Engineer: The binder covers the target's N-terminal stretch, a helix near its C-terminus and the edge of another helix. The target is a bacterial transcription regulator with a PadR N-terminal domain, and the binder is an antibody Fv.

Target sequence: MRNVSAADLEGVLPLSRSLLHLLLALQEGARHGYAVKKRVEALSNGVVKMGPGTLYTTIQRAEDQGLVRESHERPPEEQDQAQRRYYELTDLGRAALAAEVDRLDVFVASARAALGGATA

Starting binder: VH: QVQLVQSGAEVKKPGSSVKVSCKASGGTSSVYFISWVRQAPGQGLEYLGYIFPTLDFSRYNQKFKGRVTITADKSTSTAYMELSSLRSEDTAVYYCARWDVSPGTGDSKLYWGQGTMVTVSS VL: DVVMTQSPLSLPVTLGQPASISCRSSQSLVARSGATSLYWFQQRPGQSPRRLIYKASNRASGVPDRFSGSGSGTDFTLKISRVEAEDVGVYYCMQDLDFIWTFGQGTKLEIK

Modelled complex:
């Protein structure tokens, strides 16, 4: 197990943009690195792009913080890719993603209220 | 200051199901999860599982796998715990607990509901 | 799975005297961040649990300073410097590694 707790969740927030997109890309299931890169690009509508070095640096940072781990599970259509390294969210990673989304939701609500008050 | 109010006591027959609600009011924390704990009469505390409501992401104590379901409705700030195939040994007080996480550092806050007595008898 | 073991399970104490409760975990409770994921709870008769100590040694807000926690790794102690009548209840240690809570068996503190 990863030996993570509520204290670790306190320490990993807020997430960087790259970490947020990485965790979102893995929410749907385990992915190898290139699949992660493509999913991050799709999720950000092309705004967040990762070169190979940046991709694996972001993955390494996520592993170091206990947010992701190497996985042996494969999507059914990718079972013959056993030699690629696949990654998946840990429970801390799932918790951090949920928490960051909630943080952003509160921020957006506050921003809308401020913009409405300022313009009306 | 968060307050958790649980649904009222229930008397159930063996084989039926119970669904306990836990409604949060007050508070300003955006980061939280809900845990469920039970306590049979004269016994210790026993963990059932938790939910992070935003992703509907939950985990359960393996002892209860297949019988417990934890859900949440963010629009009403209410979490639910459902226990199926009830037995007499499921007679207990069921508590919800809300853990409000403080990002960065600090003292995360933990709030408890008042408890819901569930009695399973013929 | 982490196993939490408390001793004693029953603790009769004379008013005004100190009390000490031990908790041992089957594995280290030091989380990835370096924090110790060990908590102490008090449950007075007929009430919901109340958190006394978090991160092994920090008192929660509103907890009297006669309560103190200590220990590291796998061995932890809750101390009450002078037991008062209101301290009657059951005390639990708890760990939350992997967000799964595991409680000790509880220590019933009684005035004798």
């Amino acid at each position: 197990m990863r030996n993570v707790s509520a204290a670790d969740l306190e320490g990993v927030l807020p997430l960087s943009r790259s970490l947020l997109h990485l965790l979102l890309a893995l929410q749907e299931g385990a992915r190898h690195g290139y699949a992660v890169k493509k999913r991050v690009e799709a999720l950000s509508n092309g705004v967040v792009k990762m070169g190979p070095g940046t991709l694996y640096t972001t993955i390494q940072r996520a592993e170091d913080q206990g947010l992701v781990r190497e996985s042996h599970e494969r999507p059914p259509e990718e079972q013959d890719q056993a030699q690629r390294r696949y990654y998946e969210l840990t429970d801390l990673g799932r918790a951090a993603l949920a928490a960051e989304v909630d943080r952003l939701d509160v921020f957006v609500a506050s921003a809308r209220a401020a913009l409405g008050g300022a313009t009306a | 200051q968060v307050q958790l109010v649980q649904s009222g006591a229930e008397v159930k027959k063996p084989g039926s199901s119970v669904k306990v609600s836990c409604k949060a009011s007050g508070g300003t924390s955006s980061v939280y999860f809900i845990s469920w704990v039970r306590q049979a009469p004269g016994q210790g505390l026993e963990y059932l599982g938790y939910i992070f409501p935003t992703l509907d992401f939950s985990r359960y104590n393996q002892k209860f796998k297949g019988r417990v379901t934890i859900t949440a409705d963010k629009s009403t700030s209410t979490a639910y715990m459902e226990l199926s195939s009830l037995r007499s040994e499921d007679t207990a007080v069921y508590y919800c607990a809300r853990w409000d996480v403080s990002p960065g550092t600090g003292d995360s806050k933990l709030y408890w509901g008042q408890g819901t007595m569930v009695t399973v008898s013929s | 799975d982490v196993v939490m073991t408390q001793s004693p399970l029953s603790l009769p104490v004379t008013l005004g005297q100190p009390a000490s409760i031990s908790c041992r975990s089957s594995q280290s409770l030091v989380a990835r961040s370096g924090a110790t994921s060990l908590y102490w709870f008090q449950q007075r008769p007929g009430q919901s649990p109340r958190r006394l100590i978090y991160k092994a040694s920090n008192r929660a807000s509103g907890v009297p300073d006669r309560f103190s926690g200590s220990g590291s790794g796998t061995d932890f102690t809750l101390k009450i410097s002078r037991v008062e009548a209101e301290d009657v209840g059951v005390y639990y240690c708890m760990q939350d590694l992997d967000f799964i809570w595991t409680f000790g068996q509880g220590t019933k503190l009684e005035i004798k």

Analyst: The structures and binding effects we discuss are all computed predictions rather than measurements. Numbering is sequential along each chain. The light chain mainly holds target Asn3 to Asp8, while the heavy chain covers target Leu9 to Leu13 and the helix face from Asp91 to Asp102.

Engineer: The first round puts arginine in place of heavy-chain Asp107 and leucine in place of light-chain Phe99. How does that compare with the start?

Analyst: It probably underperforms, so the start stays. Light-chain Phe99 spans both main target segments, touching Ser5, Ala6 and Leu9 as well as Asp91, Leu92 and Ala95. Leucine reaches only target Val4 and Ser5. Heavy-chain position 107 hardly meets the target either way, so the lost aromatic bridge is the likelier cause.

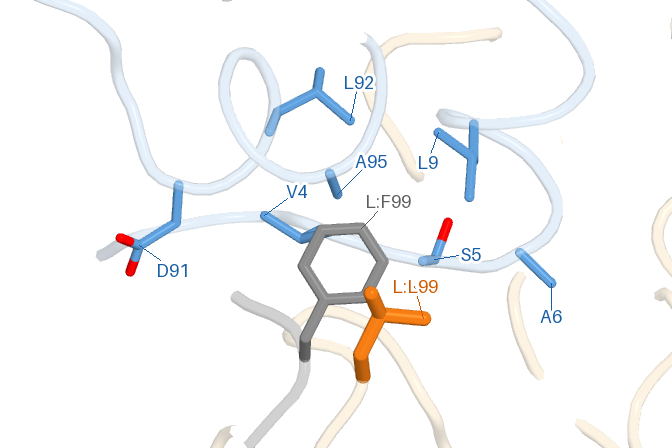
Leucine (orange) in place of light-chain Phe99 (gray), with target residues including Ser5, Leu9 and Leu92 in blue. Throughout, dashed lines are the polar contacts of just the one model drawn; the description keeps to bonds found in a majority of the models.

Engineer: With glutamine in place of heavy-chain Phe57 and histidine in place of light-chain Asp98, does it bind more tightly?

Analyst: No, less tightly, by prediction. The phenylalanine lies against target Asp91 and Arg94, whereas glutamine finds no lasting contact. Histidine keeps the backbone hydrogen bond to target Val4 and adds packing on Asn3, which suggests the loss comes from the heavy chain.

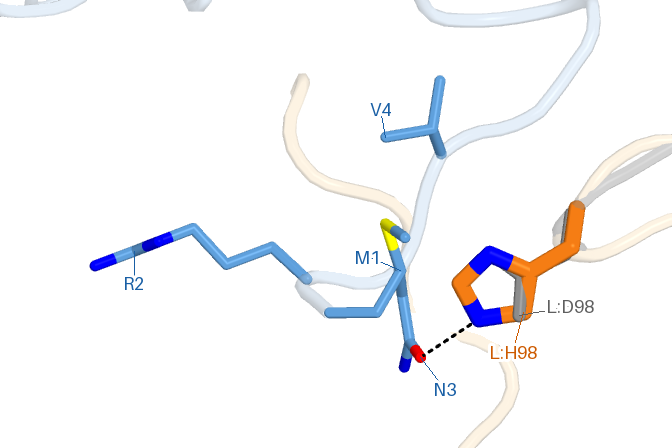
Histidine in place of light-chain Asp98 beside target Asn3 and Val4, with the old binder laid onto the new pose.

Engineer: Would arginine in place of light-chain Ala35 and glutamate in place of light-chain Asp96 make a stronger or weaker binder?

Analyst: Weaker than the start, the predictions say. The aspartate hydrogen-bonds to the backbone of target Ala6, and the alanine just grazes target Ala7. Longer side chains may fit poorly here, but the variant cannot be placed reliably, so its contacts are unknown.

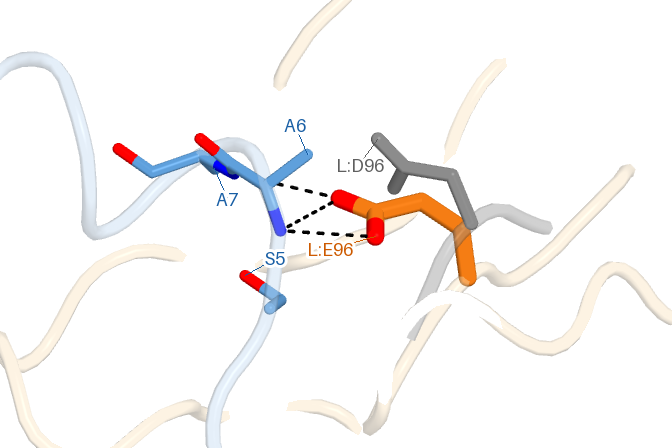
Glutamate in place of light-chain Asp96, near target Ser5, Ala6 and Ala7.

Engineer: I'm considering ordering tryptophan in place of heavy-chain Leu55, histidine in place of heavy-chain Ser102 and arginine in place of light-chain Ala31. Better or worse?

Analyst: Far worse; predicted binding drops sharply. Heavy-chain Leu55 nestles against target Leu97 and Ala98, while the other two barely reach the target. All three substitutions add bulk, so crowding is plausible, but no dependable complex emerges to show where.

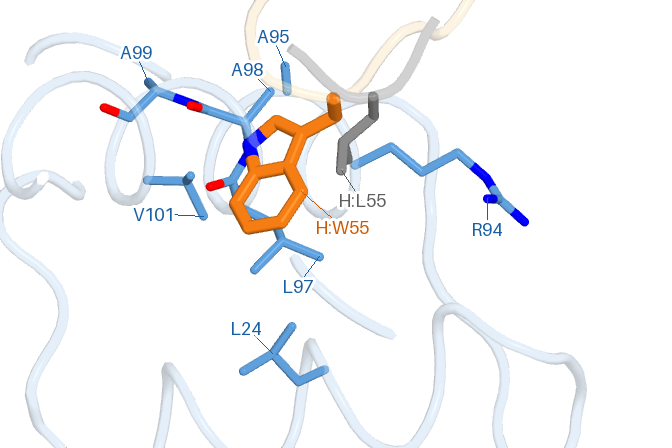
Tryptophan in place of heavy-chain Leu55, laid onto the earlier pose beside target Arg94, Leu97 and Ala98.

Engineer: Evaluate isoleucine in place of heavy-chain Pro103, valine in place of light-chain Ala31 and glutamate in place of light-chain Asp98.

Analyst: This probably outperforms the start, and all three carry forward. Isoleucine keeps proline's contact with target Leu13 and adds Arg103. Valine rests on target Asn3, Val4 and Asp8, where alanine made little contact. Glutamate adds a hydrogen bond to the target Val4 backbone. Together these seem to outweigh lost heavy-chain contacts with target Asp91 and Glu10.

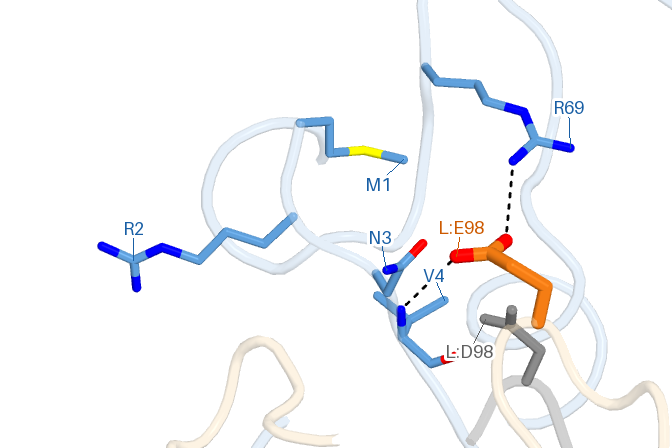
Glutamate in place of light-chain Asp98, with target Asn3, Val4 and Arg69.

Engineer: Take isoleucine in place of heavy-chain Val101, serine in place of light-chain Val31 and aspartate in place of light-chain Glu98. Is that tighter than the best design so far?

Analyst: No, it is expected to bind less tightly. Isoleucine touches target Leu9 just as valine did. Serine trades packing for hydrogen bonds to target Arg2 and Asp8, and aspartate loses the extra bond to target Val4. The new polar contacts apparently fail to compensate.

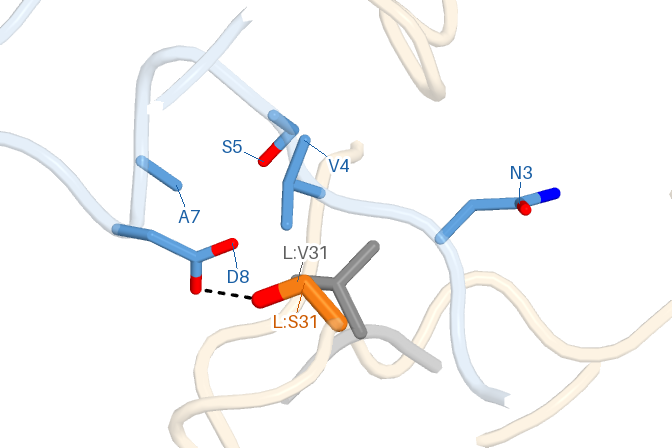
Serine in place of light-chain Val31, near target Asn3, Val4 and Asp8.

Engineer: Stronger or weaker with serine in place of heavy-chain Arg59, phenylalanine in place of light-chain Arg32 and arginine in place of light-chain Asp96?

Analyst: Much weaker, as modelled, and with no trustworthy pose. Serine cannot keep the heavy-chain salt bridge to target Asp91. Light-chain Arg32 had bonded to the backbone of target Asp64 and Gln65, and light-chain position 96 reverses charge near target Ser5. Any of these could contribute.

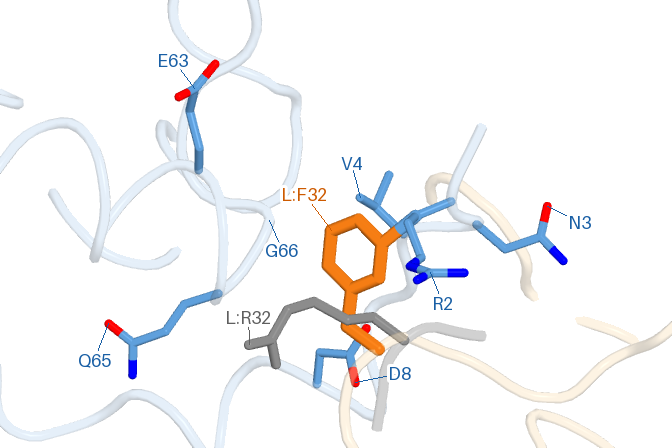
Phenylalanine in place of light-chain Arg32, with target Arg2, Asn3 and Gln65.

Engineer: If I order leucine in place of heavy-chain Phe52 and alanine in place of heavy-chain Thr105, is binding better or worse?

Analyst: Better; predicted binding improves, and both are kept. Leucine retains target Arg94 and shifts from Ala95 to Ala98, while heavy-chain Phe33 picks up target Ala95. Heavy-chain position 105 only skims target Glu10 before and after. Leucine may fit the helix more comfortably, though its effect isn't isolated.

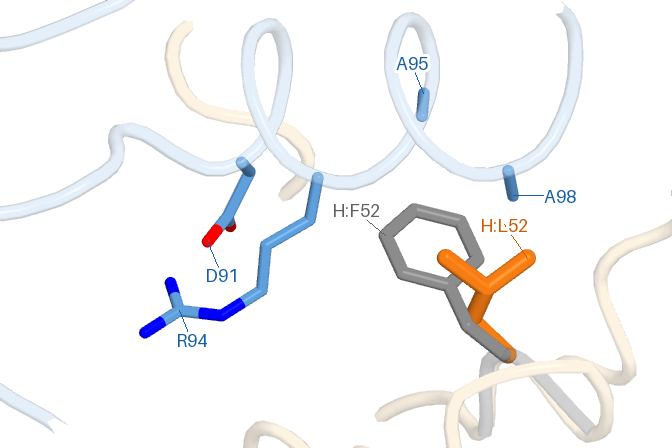
Leucine in place of heavy-chain Phe52, against target Arg94, Ala95 and Ala98.

Engineer: How do leucine in place of light-chain Val31 and aspartate in place of light-chain Glu98 compare with that design?

Analyst: They probably underperform it. In the best design so far, the glutamate forms a salt bridge with target Arg69, which the shorter aspartate misses. Leucine exchanges target Asn3 for Ser5, and nearby light-chain Ser33 loses contacts with target Asp8, suggesting a disturbed loop.

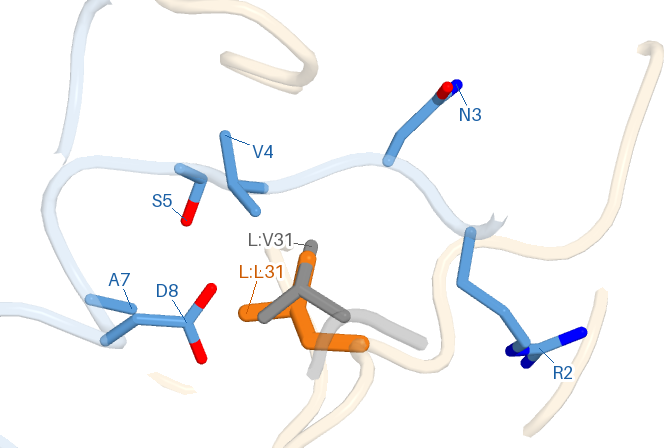
Leucine in place of light-chain Val31, near target Asn3, Ser5 and Asp8.

Engineer: Does glutamine in place of heavy-chain Leu52, with asparagine in place of light-chain Glu98, tighten binding?

Analyst: No, the computed binding is looser. Glutamine scarcely reaches target Ala98, where leucine pressed on both it and Arg94. Neutral asparagine hydrogen-bonds to target Asn3 but cannot form the Arg69 salt bridge. Both losses may matter.

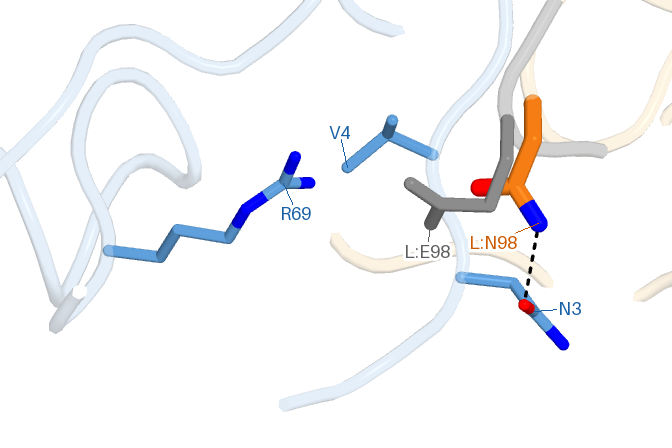
Asparagine in place of light-chain Glu98, with target Asn3, Val4 and Arg69.

Engineer: Would you call leucine in place of heavy-chain Phe33, plus arginine in place of light-chain Gln27, stronger or weaker?

Analyst: Neither; predicted binding is comparable, and the pair is not adopted. Leucine gives up the ring's contact with target Ala95, which therefore seems dispensable. Light-chain position 27 stays at the fringe, near target Asn3.

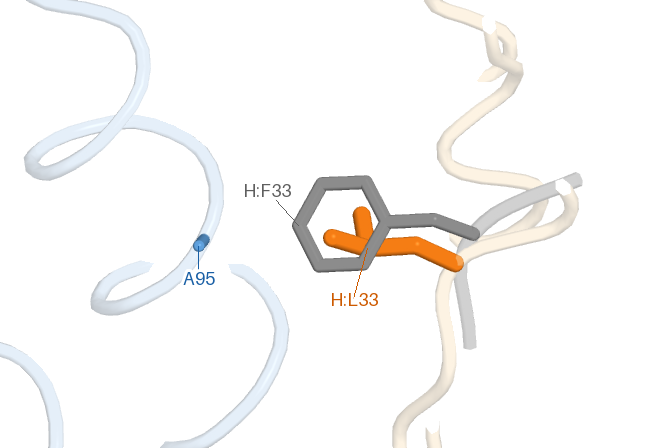
Leucine in place of heavy-chain Phe33, beside target Ala95.

Engineer: Is serine in place of light-chain Val31, with asparagine in place of light-chain Glu98, a better or worse variant to order?

Analyst: Worse; expected binding drops. Serine bonds to target Asp8 and asparagine to target Asn3, but valine's packing and the salt bridge to target Arg69 disappear. Surface hydrogen bonds compete with water, which may make them poor replacements.

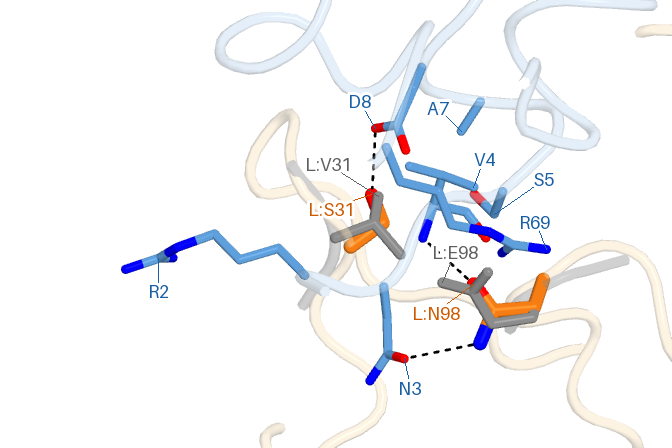
Asparagine in place of light-chain Glu98 and serine in place of light-chain Val31, with target Asn3, Asp8 and Arg69.

Engineer: Now assess serine in place of light-chain Val31 with aspartate in place of light-chain Glu98.

Analyst: It probably falls short of the best design so far. Serine again swaps packing for a bond to target Asp8. Aspartate preserves the bonds to target Val4 but not the Arg69 bridge, so keeping the negative charge appears insufficient in this pairing.

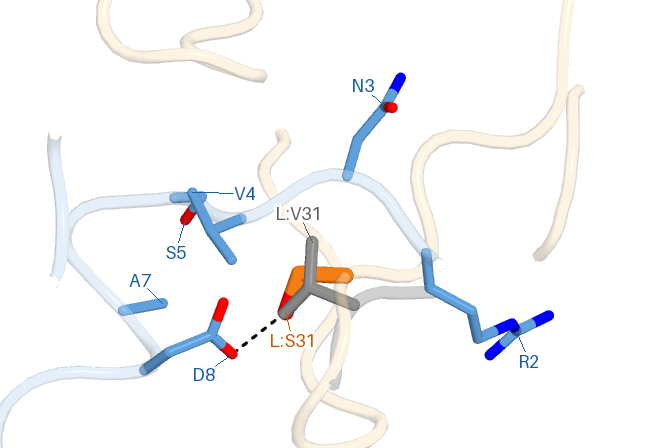
Serine in place of light-chain Val31, beside target Asn3, Val4 and Asp8.

Engineer: Does it bind more tightly with phenylalanine in place of heavy-chain Leu52 and aspartate in place of light-chain Glu98?

Analyst: No, far less tightly, by prediction. Phenylalanine meets target Ala95 instead of Arg94 and Ala98, heavy-chain Val31 loses target Asp102, and aspartate misses target Arg69. Disturbing both chains' contacts at once may explain the large drop.

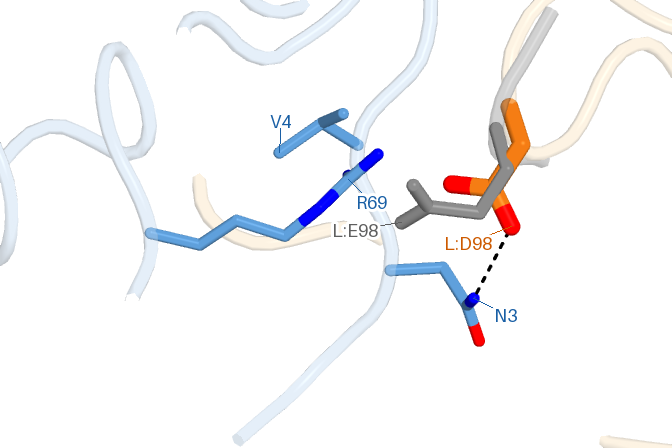
Aspartate in place of light-chain Glu98, with target Asn3, Val4 and Arg69.

Engineer: Stronger or weaker with leucine in place of heavy-chain Val101 and phenylalanine in place of light-chain Arg32?

Analyst: Stronger, as computed, and both carry forward. Leucine keeps valine's contact with target Leu9. Phenylalanine loses arginine's hydrogen bond to target Asp64, but extends the packing from Asp64 and Gln65 to Arg2, Val4 and Gly66, and its backbone bonds to Arg2. That broader contact may help, as may the larger leucine. The same phenylalanine appears in round seven, so that loss likely involves its companions.

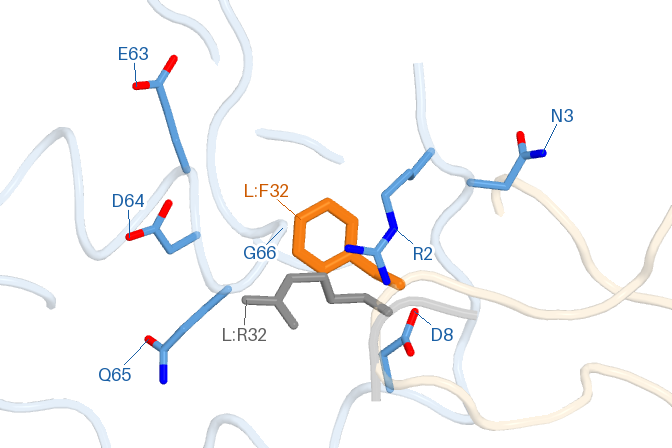
Phenylalanine in place of light-chain Arg32, among target Arg2, Asp64, Gln65 and Gly66.

Engineer: Suppose I order lysine in place of heavy-chain Arg59, asparagine in place of light-chain Ser33 and valine in place of light-chain Ala35. Better or worse?

Analyst: Neither, predicted binding is about the same, so they aren't kept. Lysine maintains the salt bridge to target Asp91 without arginine's close approach to target Arg94, and valine gains target Ala7. However, asparagine loses a hydrogen bond to target Asp8, and light-chain Glu98 nears the like-charged target Asp91. These effects may cancel.

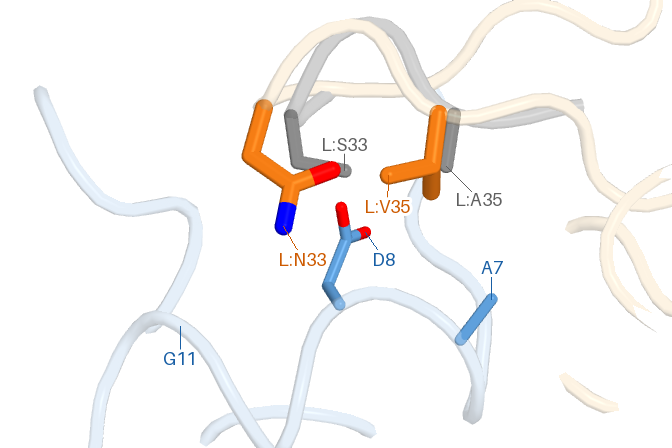
Asparagine in place of light-chain Ser33 and valine in place of light-chain Ala35, near target Ala7, Asp8 and Gly11.

Engineer: Which design is best overall?

Analyst: The one from round fifteen, predicted to bind far better than the start, with a confidently modelled interface. It carries heavy-chain Leu52, Leu101, Ile103 and Ala105, and light-chain Val31, Phe32 and Glu98.

Final binder: VH: QVQLVQSGAEVKKPGSSVKVSCKASGGTSSVYFISWVRQAPGQGLEYLGYILPTLDFSRYNQKFKGRVTITADKSTSTAYMELSSLRSEDTAVYYCARWDLSIGAGDSKLYWGQGTMVTVSS VL: DVVMTQSPLSLPVTLGQPASISCRSSQSLVVFSGATSLYWFQQRPGQSPRRLIYKASNRASGVPDRFSGSGSGTDFTLKISRVEAEDVGVYYCMQDLEFIWTFGQGTKLEIK

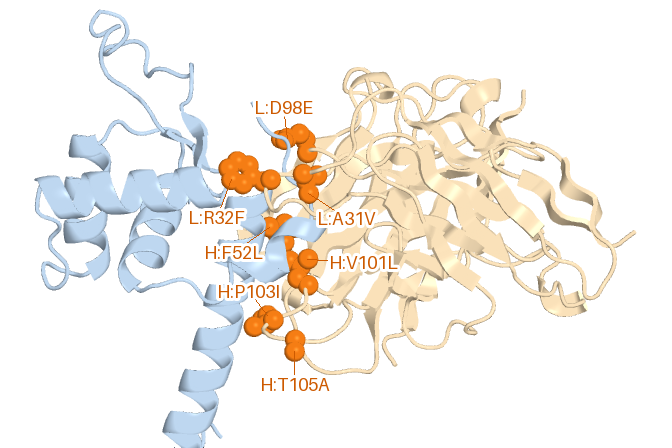
The whole final complex, with the target pale blue, the binder pale orange and side chains that differ from the start as orange spheres.

Engineer: What does this target want from a binder?

Analyst: Substitutions come in groups here, so individual preferences are inferences. On the light chain, the predictions favor compact valine at 31 against the target's N-terminal stretch, and aromatic rings at 32 and 99, each spanning separate target segments. They also favor glutamate at 98, long enough to reach target Arg69.

On the heavy chain, they favor leucines at 52 and 55 along target Arg94 to Ala98, and aliphatic side chains at 101 and 103 over target Leu9 and Leu13. They support keeping the ring at heavy-chain 57, and arginine or lysine at heavy-chain 59 opposite target Asp91.

They disfavor trading packing for polar side chains at light-chain 31 or heavy-chain 52 and 57, and shortening light-chain Glu98. Extra bulk at heavy-chain 55 or light-chain 96 also looks risky, though those variants lack reliable structures to show why.